Recognition of an intracellular protease/amidase by a small helical binder

A histidine at the end of a helix is the most distinctive residue of this site on the target, an intracellular protease/amidase. Its ring can both pack and form hydrogen bonds, and it borders a largely nonpolar surface made of a proline, an isoleucine and several alanines.

Target sequence: MKKVAVLLAPGFEEAEAIVTLDILRRLHIDVETLACAESRAVVSYHDIPMVADSTLSERQQALFDAVVLPGGPQGSANLAANPAVIAFVARHDAAGKLICPICSAAARVLGAHGLLKGRRYVCSGDLWKAVPEGVYVDAPVVEDGNLISGKGLGHVFDFALTLSARLLGDDAPVREQAEHIYYPW

Starting minibinder, 89 residues: GLDDYSYNPEIARNPKLFLETFIDFAEDMLDSGDEGDTANGMSLEDYIDIAEAALRVAEFHLRTIDDPELRARVERLQARAAELRERAQ

Here is the predicted structure of the unmutated complex.
């Protein structure tokens, strides 16, 4: 069974996180939300209190098949400023696991720590202009090796479905899921 | 413990302190591997791989943080990682 970590820092973009985990769980992928804070209680970008499944520190040594980094201006800043988050992402990237930033996260988290490593990616807005070591591609979702990035909230379904197809190694169940929720994919 | 590397506002406000903390993390991984710690199912090569990944992130930050002592520390840890990997083979 494939396992996915969704990182929830204070201020995380709740729609990006929730849609992603909803799609993954519909496809029977084991999704664990990890609070990137001292406790499992995390308040989202639009002030929704959420209780994560675990804290990052409880799972620091675990290895997931994919790591999802939601956006949010404060959420992505808090991910980027957390050494435990960066170590977790760097470990998974080095192990060839899927690294899945959406919206600002590709630029603000990966770009800030040299983790784009010359790969193609997308992020929201014009954040790419300040990123020294990535190749920006303006598309809803960009895949390059184990990096899967999404442009933003408006493309979160494409992001989640693309991630799901990579994890399952099979488009058929993902296309069926997209039809079931009335989403063209 | 790994709790030592969780979010800390003082670290978030100080790029050099962030870098020092991250290098400490890499060293702790090498120490754990060298001690033969198999907790959490991690092999010596897992610890080395994590440490080397962390040190590459540290190198990125050293491009803009001019600190010869921290650079020398990263270089020593990279050499240590290579020696541990050679012994494991």
């Amino acid at each position: 069974m494939k396992k996915v970590a969704v990182l929830l820092a204070p201020g995380f973009e709740e729609a990006e996180a929730i849609v992603t985990l909803d799609i993954l769980r519909r496809l029977h992928i084991d999704v664990e939300t990890l609070a990137c804070a001292e406790s499992r209680a995390v308040v989202s970008y639009h002030d929704i209190p959420m209780v994560a499944d675990s804290t990052l520190s409880e799972r620091q040594q675990a290895l997931f098949d994919a790591v999802v980094l939601p956006g949010g201006p404060q959420g992505s800043a808090n991910l980027a400023a957390n050494p435990a988050v960066i170590a977790f992402v760097a470990r998974h990237d080095a192990a060839g696991k899927l690294i899945c930033p959406i919206c600002s996260a590709a630029a603000r988290v990966l770009g800030a720590h040299g983790l784009l490593k010359g790969r193609r990616y997308v992020c929201s807005g014009d954040l790419w202009k300040a990123v020294p070591e990535g190749v920006y591609v303006d598309a809803p979702v960009v895949e390059d090796g184990n990096l899967i990035s999404g442009k933003g909230l408006g493309h979160v379904f494409d992001f989640a479905l693309t991630l799901s197809a990579r994890l399952l190694g099979d488009d058929a169940p993902v296309r069926e899921q997209a039809e079931h929720i009335y989403y063209p994919w | 413990g790994l709790d030592d590397y969780s979010y800390n506002p003082e670290i978030a406000r100080n790029p050099k302190l962030f870098l020092e903390t991250f290098i400490d993390f890499a060293e702790d991984m090498l120490d754990s591997g060298d001690e033969g710690d198999t907790a959490n199912g991690m092999s010596l090569e897992d610890y080395i791989d994590i440490a080397e990944a962390a040190l590459r992130v540290a190198e990125f930050h050293l491009r803009t943080i001019d600190d010869p002592e921290l650079r020398a520390r990263v270089e020593r840890l990279q050499a240590r990682a290579a020696e541990l990997r050679e012994r494991a083979q």

The binder's second helix initially laid Phe18, Thr21, Phe22 and Phe25 along the target from Ala81 to Ala87. Its third helix gathered Val57, Phe60 and His61 around the target histidine, His113. Each trial mutated the working design, meaning the best design up to that point. None of these binders was made or tested, and all structures and binding effects are computed predictions.

Trial 1 introduced Ala12Tyr. When this mutation was applied, binding was predicted to weaken. Ala12, in the binder's first helix, had only grazed target Ala81, whereas the tyrosine packed against it. The added contact did not explain the loss, and the starting design was retained.

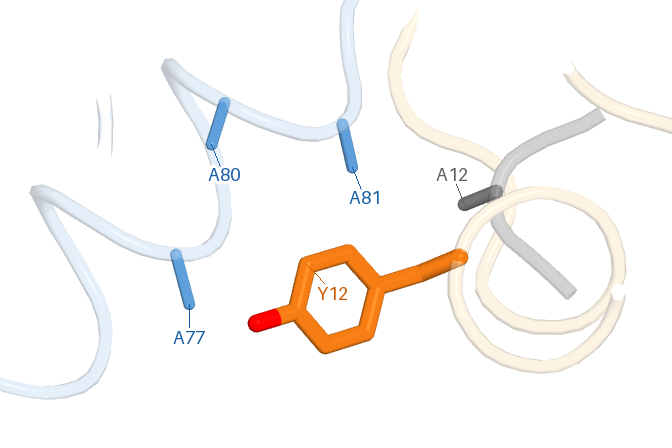
Ala12Tyr near target Ala77, Ala80 and Ala81, with the old side chain gray, the new one orange and target residues blue. In every panel, a dashed line is a polar contact in that particular model; a bond that most other predictions lack is treated as absent in the text.

Trial 2 combined Tyr7Phe and Phe22Tyr, best thought of as a large downgrade to predicted binding. Binder loop residue 7 exchanged its packing on target Ala81 for glancing contacts with Asn78 and Asn82. Binder residue 22 still lay against target Ile86 and also reached Pro83. A hydroxyl may have been costly to bury on that nonpolar patch, but the two effects were not separated.

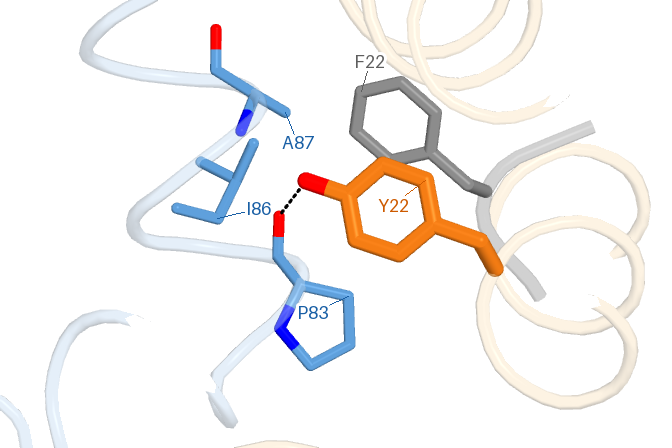
Phe22Tyr beside target Pro83, Ile86 and Ala87.

After Phe22Asp and Met42Glu in trial 3, the binder was expected to hold the target far more loosely than the working design did. Its Phe22 had rested on target Ile86, and its loop residue Met42 on target Gln61. The variant could not be placed reliably. Both mutations replaced hydrophobic groups with carboxylates, which probably resisted giving up their water.

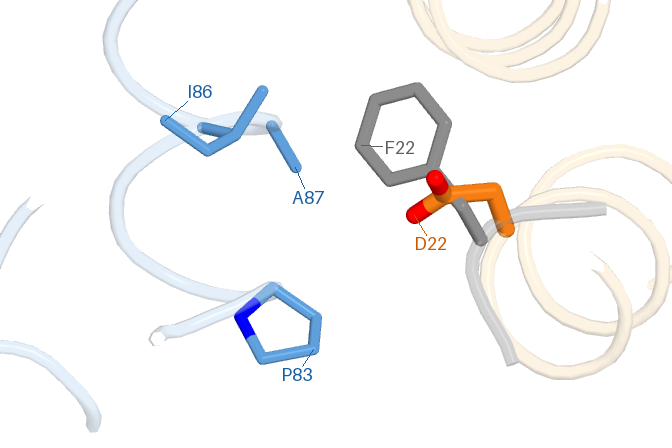
Phe22Asp, overlaid on the earlier pose, with target Pro83, Ile86 and Ala87.

In trial 4, Val57Gln and Phe60Gln sharply reduced computed binding. On the binder's third helix, Val57 had bridged target Ile86 and His113, while Phe60 had covered target His113, Gly114 and Glu133. No dependable pose emerged for the variant. Flexible amides were presumably poor substitutes for this nonpolar pair, although either could have caused most of the loss.

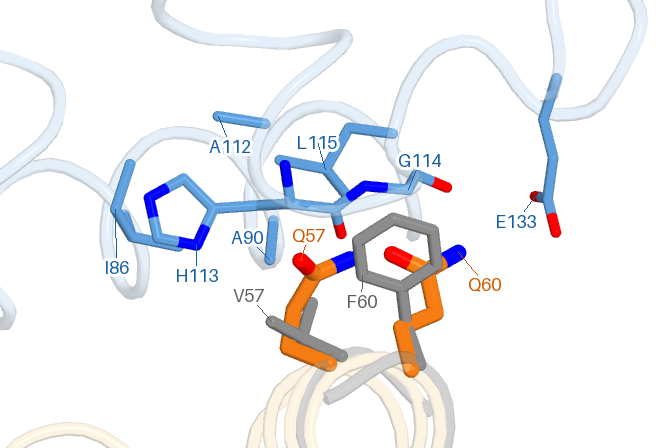
Val57Gln and Phe60Gln, overlaid on the earlier pose, with target Ile86, His113, Gly114 and Glu133.

When trial 5 applied Ser6Phe and Arg63Asn, the interaction was predicted to weaken greatly. Ser6, in a binder loop, had brushed target Asn82, and Arg63, on the third helix, had formed a salt bridge with target Glu133. The new arrangement was uncertain. A neutral asparagine cannot preserve a charge pair, and the phenyl ring may also have crowded the loop.

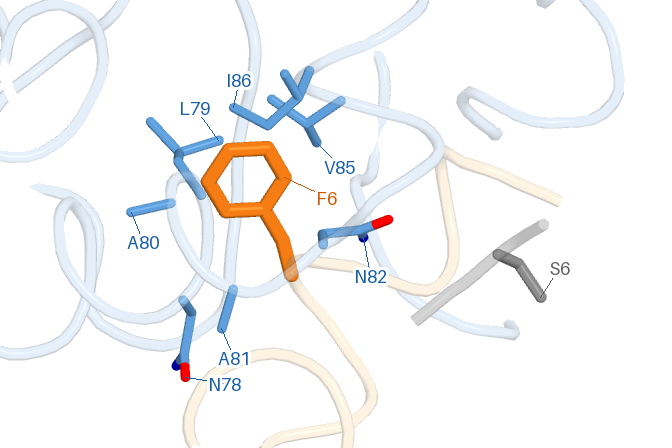
Ser6Phe, overlaid on the earlier pose, near target Asn78, Ala81 and Asn82.

Trial 6 paired Phe25Tyr with Phe60His, which amounted to a downgrade in modelled binding. The binder's Tyr25 stayed against target Ala87. Its His60 met target Ala112, His113 and Gly114, hydrogen bonding to the Ala112 backbone but no longer reaching Glu133. The pose shifted, bringing binder Ala12 onto target Ala81 and binder Phe18 onto target Asn82. These gains apparently failed to repay the cost of making two rings more polar.

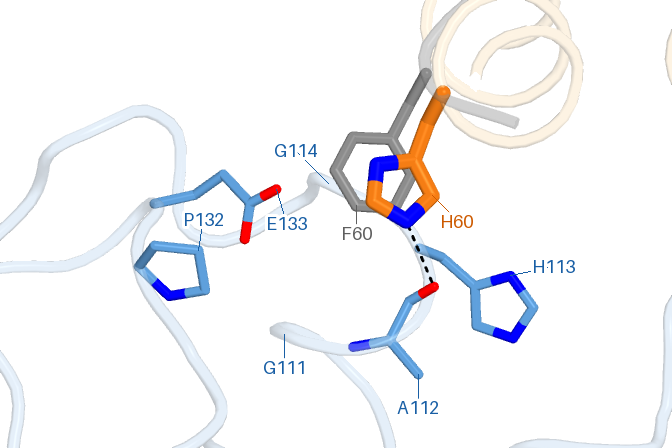
Phe60His with target Ala112, His113, Gly114 and Glu133.

After Ser6Tyr and Asn40Leu in trial 7, the predicted hold was much looser than that of the working design. Both positions lay in binder loops. Residue 6 left its light contact with target Asn82 to pack against Ala37 and Glu38, while residue 40 skimmed target Gln61 before and after. The contacts offered no clear reason for so large a loss.

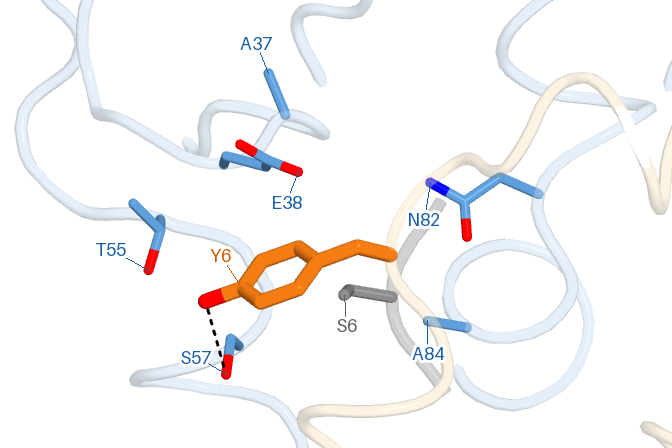
Ser6Tyr among target Ala37, Glu38 and Asn82.

In trial 8, Thr21Ser boosted predicted binding. The threonine, on the binder's second helix, had pressed against target Pro83, which the serine scarcely reached. Elsewhere, binder Tyr7 gained packing on target Ala77, and binder Ala53 lost it on target Ala90. Removing a methyl group may have let the helix settle more comfortably beside the rigid proline. This variant became the working design.

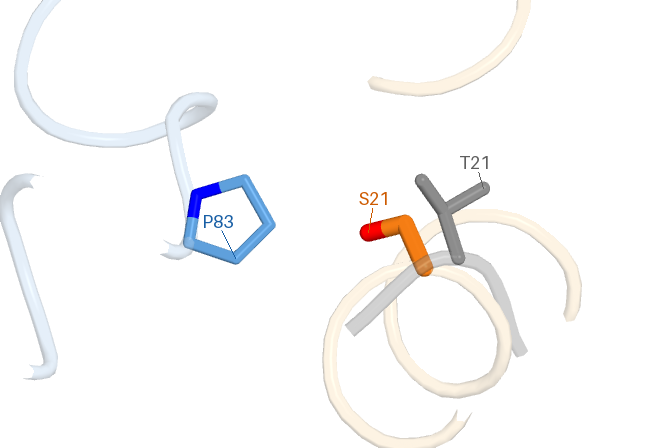
Thr21Ser beside target Pro83, with the old binder overlaid on the new pose.

With Ser21Val and Phe60Gln applied in trial 9, binding was expected to weaken severely. The binder's Ser21 had lightly met target Pro83, and its Phe60 had lain over target His113 and Gly114. The variant had no trustworthy placement. Restoring a branched side chain by the proline and removing the ring by the histidine were both plausible causes.

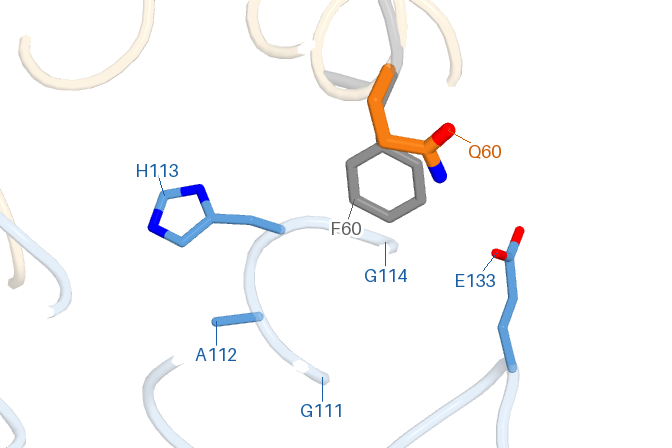
Phe60Gln, overlaid on the earlier pose, with target Ala112, His113 and Gly114.

Trial 10 brought Leu2Glu and Tyr5Glu, a pair best regarded as neutral for predicted binding. In the binder's opening loop, residue 2 lost its packing on target Ser57 and Gln60. Residue 5 gave up target Pro83 and a backbone hydrogen bond to Asn82 for a faint contact with Leu127. As the pose moved, the backbone of binder Ser6 hydrogen bonded to target Arg108, and binder Tyr7 left target Ala77. The loop seemed able to trade contacts at little cost, and the working design stood.

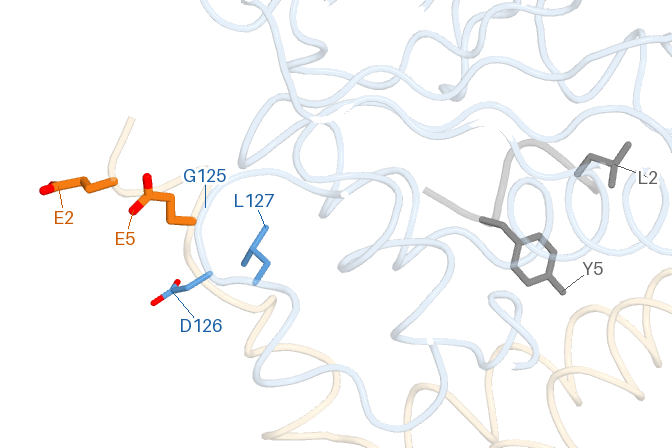
Leu2Glu and Tyr5Glu with target Gly125, Asp126 and Leu127, the old binder overlaid on the new pose.

After Phe18Leu and Phe60Tyr in trial 11, the binder was predicted to hold on more tightly than the working design. Its Phe18 had packed against target Ala80, Ala81 and His113, whereas Leu18 only brushed Ala80 and His113. Binder Tyr60 preserved the ring's contact with target His113 and Gly114, and binder Ile50 gained packing on target Gln61. The smaller leucine may have eased the fit while tyrosine maintained a broad aromatic face, but neither could be credited alone. Both were carried forward.

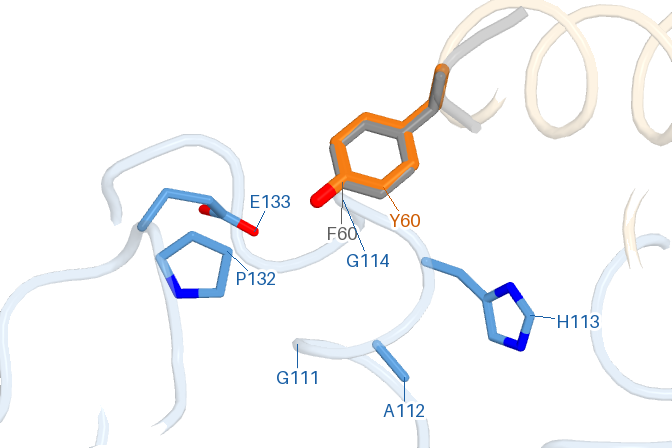
Phe60Tyr with target His113, Gly114, Pro132 and Glu133.

In trial 12, Ser21Leu and Phe25Leu greatly reduced modelled binding. The binder's Leu21 pressed on target Pro83, which serine had only grazed, and its Leu25 kept target Pro83 and Ala87 but lost Ala84. Binder Asn40 let go of target Ser57 and Glu58, binder Asp46 left target Gln61 for a salt bridge with Arg91, and binder Ala53 regained target Ala90. Redistributing bulk along the second helix apparently disturbed other parts of the interface.

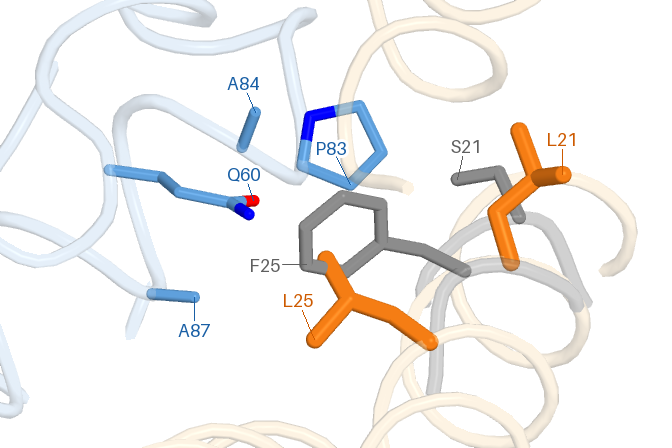
Ser21Leu and Phe25Leu facing target Gln60, Pro83, Ala84 and Ala87.

When Tyr7Phe and Arg56Lys were applied in trial 13, binding was predicted to persist about unchanged. Binder residue 7 went from skimming target Ala77 to packing against Asn78 and Ala81. Residue 56, on the binder's third helix, lost a marginal contact with target Ala94. Neither mutation was kept. The tolerance of Tyr7Phe here cast suspicion on Phe22Tyr in trial 2, although the surrounding sequence differed.

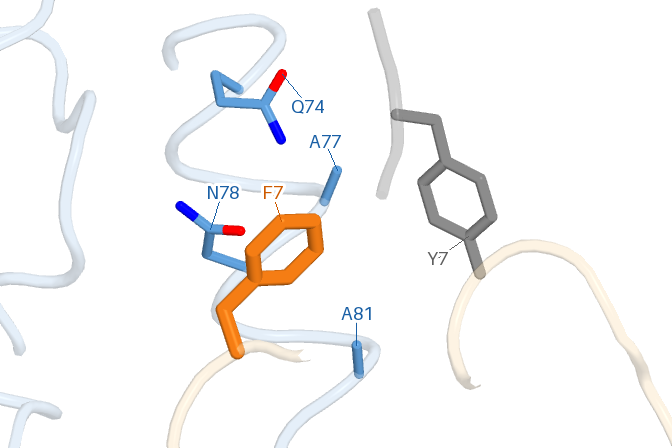
Tyr7Phe near target Ala77, Asn78 and Ala81, with the old binder overlaid on the new pose.

Trial 14 made Pro9Glu, which could be thought of as neutral for computed binding. Neither residue at this position in the binder's first helix made lasting contact with the target, so the new charge probably remained in water. The mutation was not adopted.

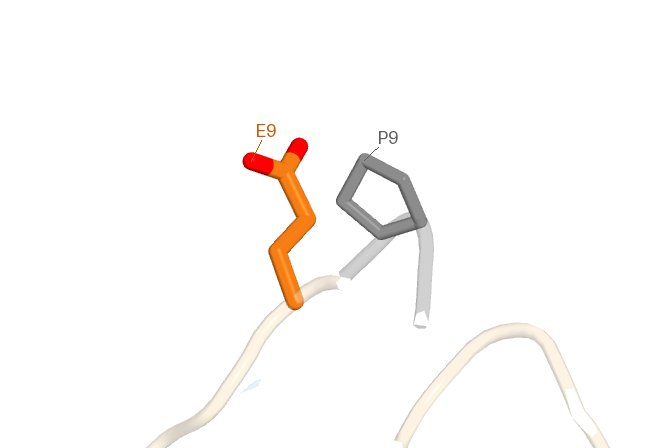
Pro9Glu, with no target residue close enough to be drawn.

After Asp3Glu in trial 15, the binder was expected to hold on about as tightly as the working design, which was retained. Its loop residue Asp3 had originally hydrogen bonded to target Ser57 but by now had no stable partner, and the longer glutamate found none either.

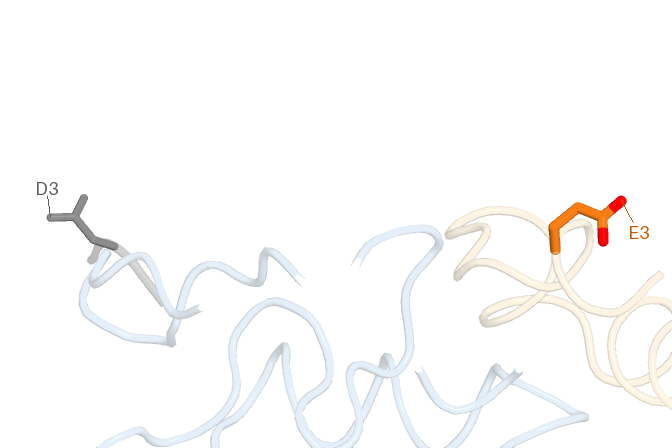
Asp3Glu, with no target residue within drawing distance.

In trial 16, Asn40Arg and Tyr60His cut predicted binding steeply. The binder's Asn40 had hydrogen bonded to the backbone of target Ser57, packed against Glu58 and bonded through its own backbone to Gln61. Arginine merely grazed these residues. Binder His60 kept the packing on target His113 and Gly114 and added a hydrogen bond to the Gly114 backbone, while binder Phe25 lost target Ala87. Loosening the loop was a plausible cause, though the smaller ring at position 60 may have shared the blame, as in trial 6.

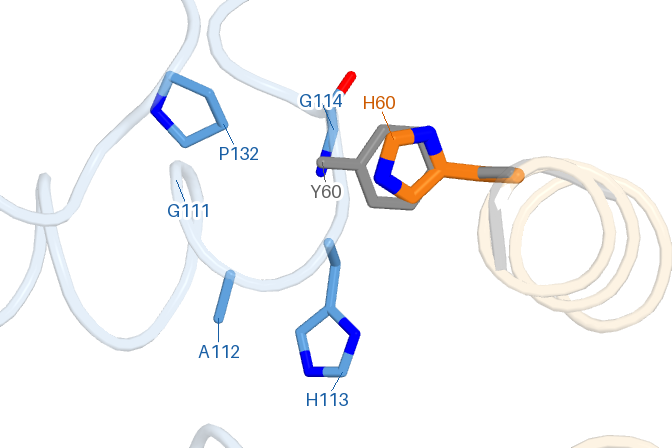
Tyr60His with target Ala112, His113 and Gly114.

When trial 17 applied Phe25Thr, the interaction was expected to weaken drastically. The binder's phenyl ring had spanned target Pro83, Ala84 and Ala87, and without it no reliable pose was found. Such small target side chains offer a shallow surface, which a short, polar threonine probably could not cover. Here the loss belonged to position 25 alone.

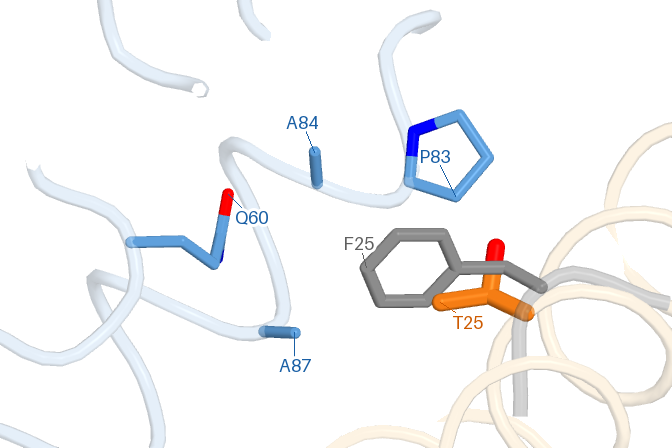
Phe25Thr facing target Gln60, Pro83, Ala84 and Ala87.

Trial 18 introduced Ile11Trp, best read as neutral for predicted binding. The isoleucine, in the binder's first helix, had just reached target Ala81, and tryptophan added only an equally slight contact with Ala112. The position seemed too peripheral to profit from a larger side chain, and the mutation was dropped.

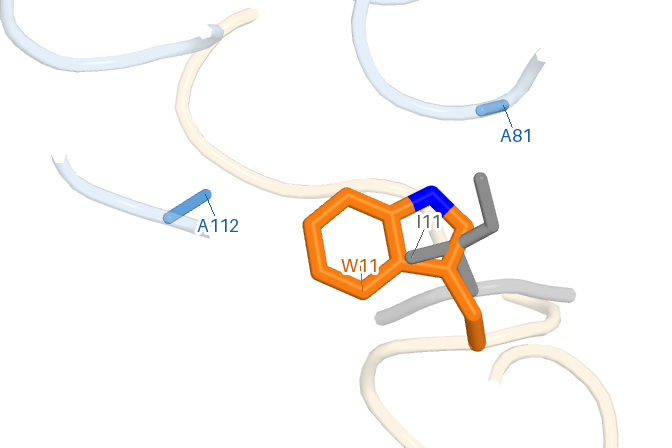
Ile11Trp near target Ala81 and Ala112.

The best design overall came from trial 11 and carried Phe18Leu, Thr21Ser and Phe60Tyr. It was predicted to bind far better than the starting design, with a confidently modelled interface.

Final sequence: GLDDYSYNPEIARNPKLLLESFIDFAEDMLDSGDEGDTANGMSLEDYIDIAEAALRVAEYHLRTIDDPELRARVERLQARAAELRERAQ

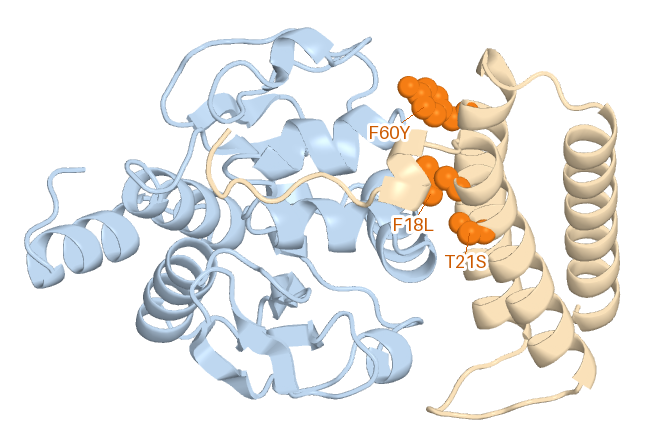
The whole final complex, with the target pale blue, the binder pale orange and the side chains that differ from the start as orange spheres.

For this target, the predictions favored nonpolar cover from Pro83 to Ala87 and close packing around His113. The binder's Phe22 and Phe25 supplied that cover, with the clearest evidence for Phe25, and its Val57 linked target Ile86 to His113. Binder position 60 did best with tyrosine or phenylalanine over target His113 and Gly114, beside binder His61, which hydrogen bonded to His113 and was never varied. At the other edge, the favored design used Asn40 to hydrogen bond with target Ser57 and Gln61, and packed its own Met42, Asp46 and Ile50 against that glutamine.

The predictions also favored a small serine at binder position 21 and accepted leucine at 18, while mutations in the opening loop and first helix brought no gain. They argued against replacing Phe25 and, on the less direct evidence of paired mutations, against bulk at 6 or 21, polar groups at 22 or 57, glutamine or histidine at 60, and loss of Asn40. A new hydrogen bond or salt bridge did not improve predicted binding when established packing was given up along with it.